Our target was the toxin-antitoxin system YwqK family antitoxin from Streptomyces.

Target sequence: MRVNQKDIHTDEDLIAHYEEDEPFTGEVVSHDKEGRMIRLATYVSGILSGPQLQWYPDGTKRSEGRAKQGVVVGEWRKWHPNGRLAEQTFYSTTGCEEGFREWDKDGTLVDEGGRAPEADPPDTPDAPIDPAGLH

Starting binder: EEEEEEEEDEEEKEEKKFIQMLMEKMQKALEEAKKGKLDVAFAHRLIAYAPFFSHPDPEVEEMRKLSNELQAEIRRHQ

Here is the predicted structure of the unmutated complex.
Amino acid sequence: MRVNQKDIHTDEDLIAHYEEDEPFTGEVVSHDKEGRMIRLATYVSGILSGPQLQWYPDGTKRSEGRAKQGVVVGEWRKWHPNGRLAEQTFYSTTGCEEGFREWDKDGTLVDEGGRAPEADPPDTPDAPIDPAGLH
Amino acid sequence: EEEEEEEEDEEEKEEKKFIQMLMEKMQKALEEAKKGKLDVAFAHRLIAYAPFFSHPDPEVEEMRKLSNELQAEIRRHQ
């Protein structure tokens, strides 16, 4: 189910609701004033889970990453308006920042830290999730 | 145009309010963590919003710093 951000309200516990009733599961989209999609957030039971994306108005990617049951995981990327990569952040399966890289608008690396893998696997197994399906 | 500018201002104001709310909750969670009262699931929900905003805004950068501190507290708590 895909709904507009204007129809979502986030309560004091950071649970997103569609209308006034139940926690939302699905996609929430935001548009600029000209109707162009600039953000897509994926939720499960009111909590960020799945792909999280942003675009500049011209349709080029601004950011991309994933969450799993409210926890940021894997590689997150951000781009400059000119389309060049601006940031990489690498999260473990438990949401721990393992490393990062930053570039300026000209493509020059200006900062990095941690264990930003060229191809390193996550240092935690994919199974930190409770097999019962709850936190 | 004035309507166009007002809509941008309103959306920008709402985003800033949301960011400020996130930072306040992150600060409170950090205080509670130092007292041994960390709600780990709530802390993760806060952290998950940090990369949601990618503007080069000083407030977004401050929120990221708070998010990183909160990640460290989660690691210590577990």

All structures and binding effects here were computed rather than measured, and they may be mistaken.

## Trial 1: E4L, F18K, A48R, P56I

We begin with four substitutions. The binder's F18 rested against target T10, A48 grazed target L48, G70 and V72, P56 brushed target R62, and E4 had no lasting contact. Together, the changes seemed to diminish predicted affinity drastically. No reliable bound arrangement emerged, so there were no new contacts to read and no way to single out a cause.

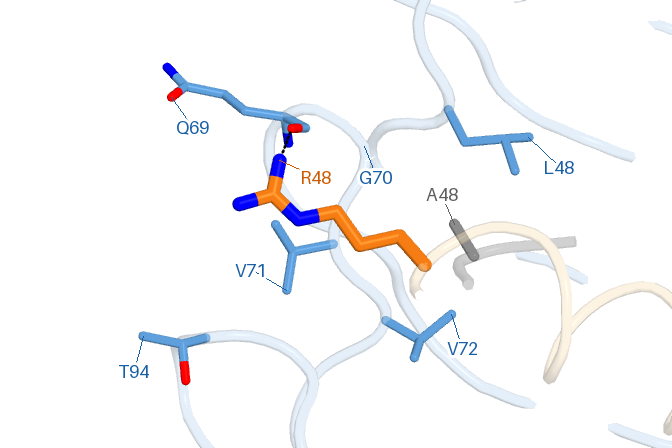
A48R near target L48, G70 and V72, with the old side chain gray, the new one orange and target residues blue. Here and below, any dashes link polar atoms that lie close in one sampled model; the description keeps to bonds found in a majority of the models.

## Trial 2: F42G

Back on the starting sequence, F42 in the binder's second helix lay against target D13 and L14. Basically, F42G pushed predicted binding downward. Glycine made no lasting contact, and binder K25 lost its salt bridge to target E12. Removing the ring probably uncovered a hydrophobic spot, and glycine may also have loosened the helix.

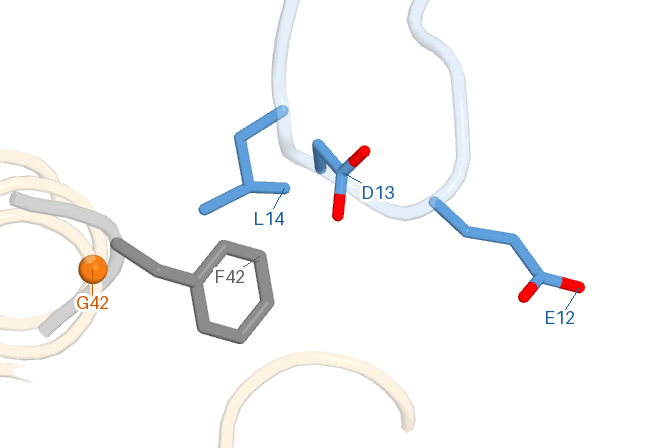
F42G beside target E12, D13 and L14.

## Trial 3: H44N, P51L, S54E, V60E

Binder H44 touched target V71, P51 leaned on target W76, and S54 hydrogen-bonded to target R62 beside K78. V60 had no steady partner. The binder with all four substitutions was predicted to outbind its parent, and became the new parent sequence.

N44 still touched target V71, and E60 stayed free. L51 reached target V72 and Y91, while E54 formed a salt bridge with target K78 and a backbone hydrogen bond to R62. Leucine on a hydrophobic patch and an acid beside a lysine are both plausible gains, though neither was tested alone.

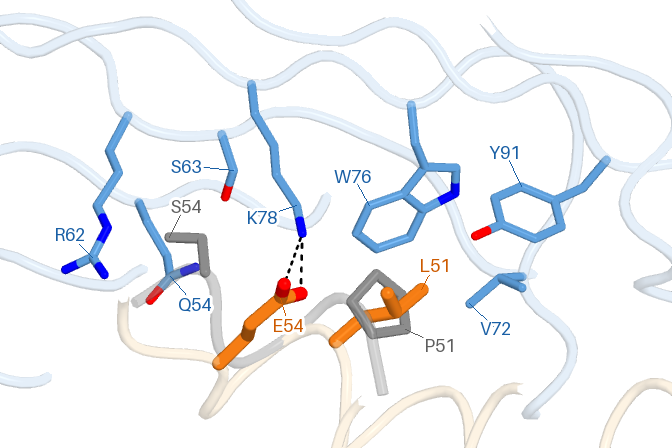
P51L and S54E among target R62, V72, W76, K78 and Y91.

## Trial 4: E12Y

The binder's E12, in the first helix, only skimmed target K33. E12Y seemed to leave predicted affinity intact, and was not kept. Tyrosine found no steady partner, suggesting that this position contributed little.

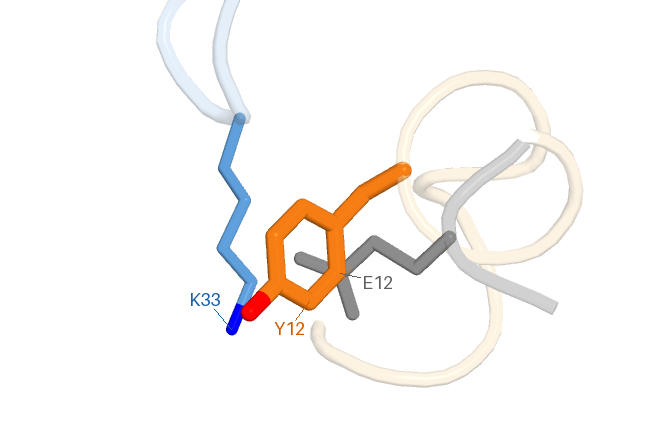
E12Y near target K33.

## Trial 5: A48E

Binder A48 sat lightly against target L48, G70 and V72. Basically, A48E pushed modelled binding downward. Glutamate pressed against all of those and target A67 too, so more contact did not mean a better design. The likely cost was squeezing a larger, charged side chain into a nonpolar spot with no positive partner.

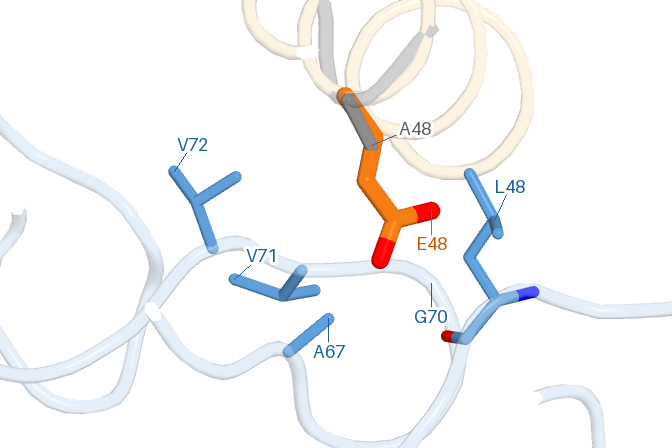
A48E among target L48, A67, G70 and V72.

## Trial 6: R64T

R64, in the binder's third helix, formed a salt bridge with target E87 but also sat near the positive target K78. The binder with R64T roughly matched the parent sequence in predicted binding, and arginine stayed. Threonine engaged neither residue, so perhaps the lost attraction and the relieved repulsion cancelled.

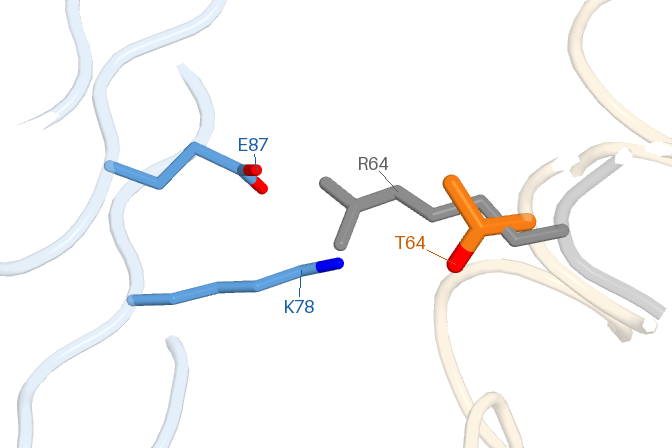
R64T near target K78 and E87.

## Trial 7: E8L, F18L, R45I, F52W

Binder E8 brushed target K33, and F18 touched target T10. R45 hydrogen-bonded to the target's D13 backbone and lay along L14 and I47, while F52 covered the target strands around R39 and Q54. This set seemed to diminish predicted affinity.

L8 had no partner, L18 kept target T10, and W52 held target R39 through A41 but no longer touched Q52 or L53. I45 touched only target G70, and binder M21 left target L14. Isoleucine has neither arginine's reach nor its side-chain hydrogen bonds, which may have mattered, but the effects cannot be separated.

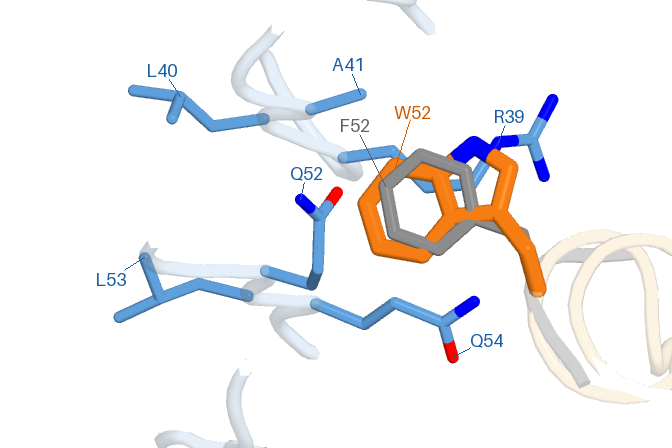
F52W beside target R39, A41, Q52 and Q54.

## Trial 8: F18Q

Here the binder's F18, resting on target T10, was changed alone. Basically, F18Q moved predicted binding downward. Glutamine made no stable contact, and nearby binder M21 lost target L14. The ring probably both covered the threonine and helped seat the first helix.

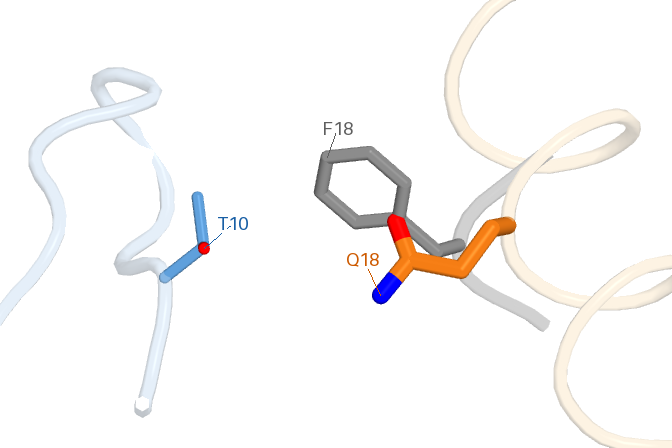
F18Q beside target T10.

## Trial 9: E11Y, H55G, N68R

Binder E11 lay against target K6, H55 in the loop grazed target R62, and N68 had no lasting contact. The binder with these substitutions was expected to outbind the parent sequence, and all three were carried forward.

Y11 hydrogen-bonded to the backbone of target H31, while G55 and R68 had no steady partners in this model. Tyrosine's long reach may have added an anchor for the first helix, although the gain belongs to the group.

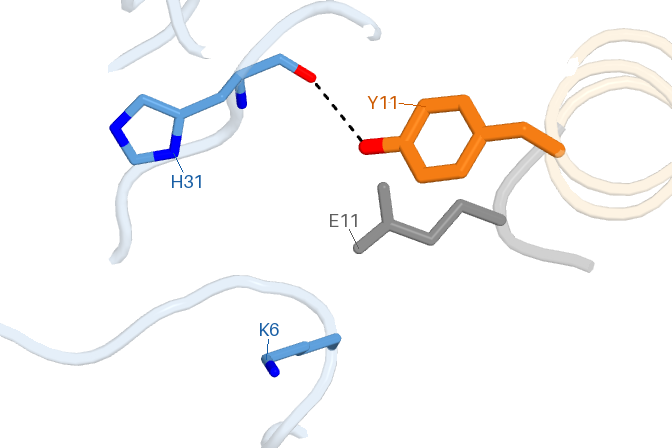
E11Y near target K6 and H31.

## Trial 10: K25L, F42I, R45E

Binder K25 held target E12 through a salt bridge and a hydrogen bond to its backbone. F42 covered target D13 and L14, and R45 hydrogen-bonded to the D13 backbone. The combination seemed to diminish predicted affinity sharply.

L25 and E45 touched target L14, and I42 kept only D13, but the bonds to E12 and D13 were gone. Removing two positive charges and adding a negative one probably suited this acidic target loop poorly.

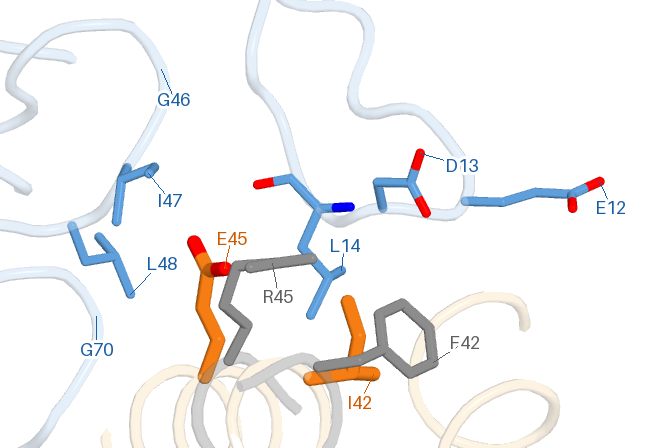
R45E and F42I near target E12, D13, L14 and G70.

## Trial 11: L46Q

The binder's L46 sat against target L14. Basically, L46Q pushed predicted binding nowhere, and leucine was retained. Glutamine kept that contact and binder K25 joined in, though binder Y11 lost its hydrogen bond to target H31. This position apparently did not need a strictly hydrophobic side chain.

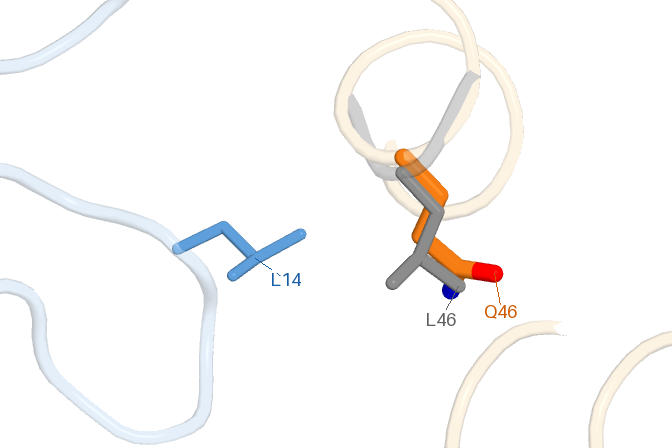
L46Q beside target L14.

## Trial 12: L46Q, F53E, R64D

Binder L46 touched target L14, F53 leaned on target R39, and R64 lay near target K78. The binder with these substitutions was predicted to underperform the parent sequence badly.

It shifted on the target: E53 formed a salt bridge with target R39, Q46 hardly reached L14, and D64 had no partner. Since L46Q and R64T had each been tolerated, suspicion falls on losing the F53 ring, though aspartate near target E87 could also have hurt. Either way, the new salt bridge was not enough.

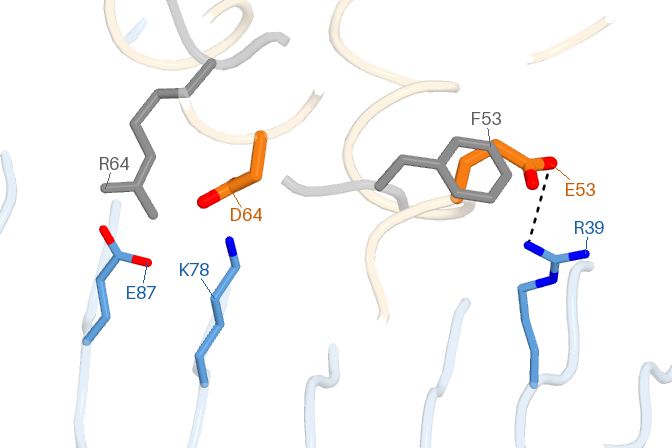
R64D and F53E near target R39, K78 and E87.

## Trial 13: E7D

E7, early in the binder's first helix, had no persistent contact with the target. E7D seemed to leave computed affinity intact, and was not adopted. Aspartate made no contact either, as one might expect from a shorter acid away from the interface.

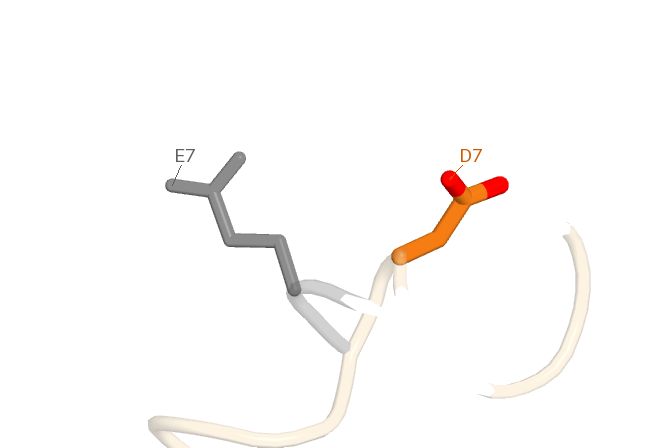
E7D, with the old binder laid onto the new pose and no target residue close enough to draw.

## Trial 14: F52S

Binder F52 spread across target R39, A41, L48, Q52 and Q54. Basically, F52S pushed predicted binding upward, and this became the parent sequence.

S52 touched target Q52 and made backbone hydrogen bonds with R39 and Q54. Binder A48 settled against target L48, F53 reached target Q5, and R45 traded target I15 for a backbone hydrogen bond with G70. The ring may have been propping the helix away from a partly polar surface, so that a smaller residue let it sit closer.

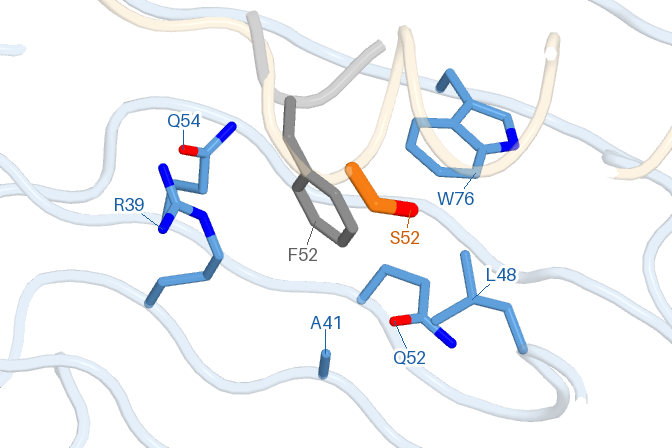
F52S among target R39, A41, L48, Q52 and Q54.

## Trial 15: K25R, A48L, E54S

Binder K25 and E54 formed salt bridges with target E12 and K78, respectively, and A48 rested against target L48. The binder with these substitutions underperformed the parent sequence in the prediction.

R25 and S54 made hydrogen bonds but lost those salt bridges, although binder E60 picked up target K78. The new leucine reached as far as target W76, while binder Y49 lost its close fit against target Y43. Crowding at position 48 would agree with A48E, but the changed charge pairs could also be responsible.

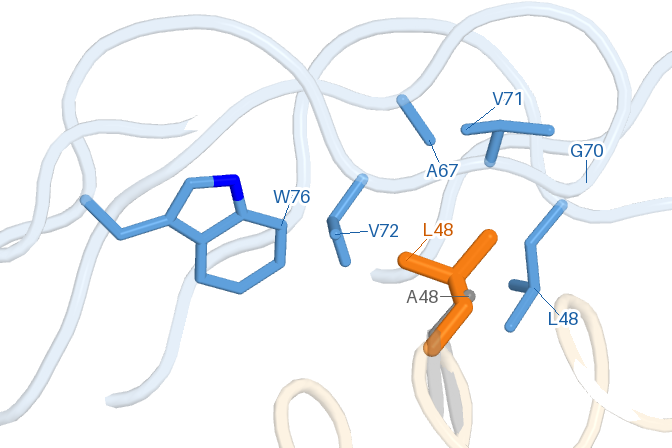
A48L among target L48, A67, G70, V72 and W76.

## Trial 16: I47V, Q71L, R75K

Binder I47 grazed target V72, and R75 grazed target E97. Q71 lay against target Y91 and hydrogen-bonded to the G95 backbone. These substitutions seemed to leave predicted affinity about the same, and none was kept. V47 met target V72, L71 kept Y91 without the hydrogen bond, and K75 was free. Small gains and losses may have balanced.

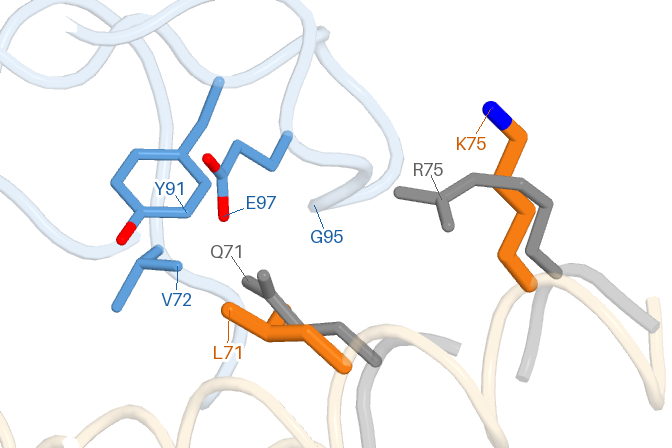
Q71L and R75K near target Y91, G95 and E97.

## Trial 17: Y11N, F18H, G55Q

Binder Y11 touched and hydrogen-bonded to target H31, F18 lay on target T10, and G55 skimmed target R62. Basically, this trio drove predicted binding far downward.

N11, H18 and Q55 only brushed target K6, T10 and R62, respectively, and binder Q71 lost its hold on target Y91 and G95. Weakening two aromatic anchors on one helix is a likely explanation, consistent with F18Q.

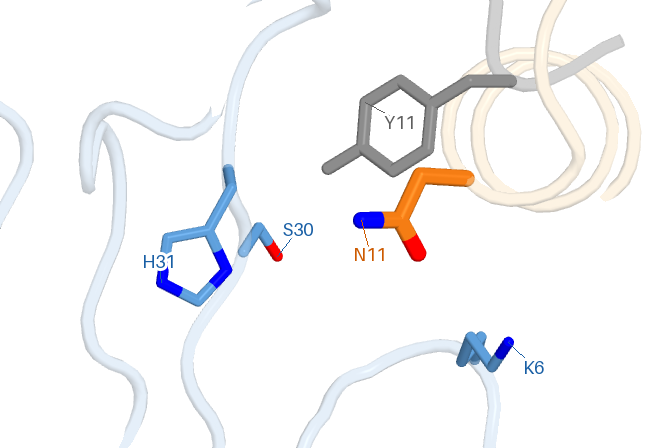
Y11N near target K6, S30 and H31.

## The overall best design

The best design came from trial 14. It carried E11Y, H44N, P51L, F52S, S54E, H55G, V60E and N68R, and was predicted to bind far better than the starting binder.

Final binder: EEEEEEEEDEYEKEEKKFIQMLMEKMQKALEEAKKGKLDVAFANRLIAYALSFEGPDPEEEEMRKLSRELQAEIRRHQ

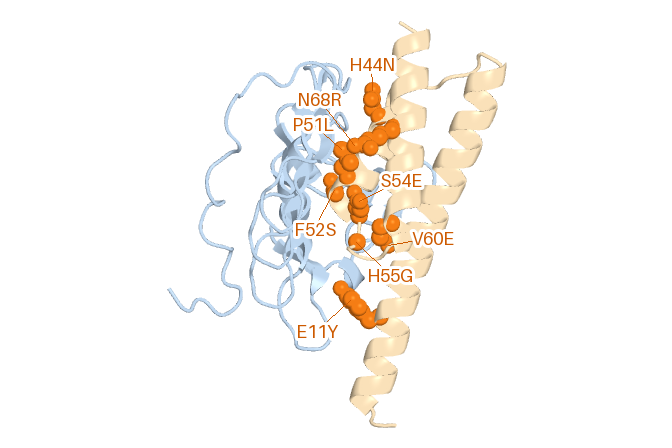
The final complex, with the target pale blue, the binder pale orange and side chains that differ from the start as orange spheres.

## What this target wants

The predictions favored hydrophobic cover around target T10 and L14, with phenylalanine at binder positions 18 and 42 each supported by a single substitution. They also favored small residues in the second helix: alanine at 48, facing target L48, and serine at 52, near target R39 and Q54.

Grouped changes gave less certain support to binder Y11 at target H31, L51 on target V72, W76 and Y91, and F53 against target R39. The same goes for matching charges, with binder K25 and R45 at the acidic E12 and D13 loop, and binder E54 beside target K78. Binder positions 7, 12, 46 and 64 tolerated the single changes tried.

The predictions argued against stripping the rings from binder positions 18 and 42, putting bulk or charge at 48, keeping a large ring at 52, or bringing acid to the target's acidic loop. Extra contacts alone did not guarantee stronger predicted binding.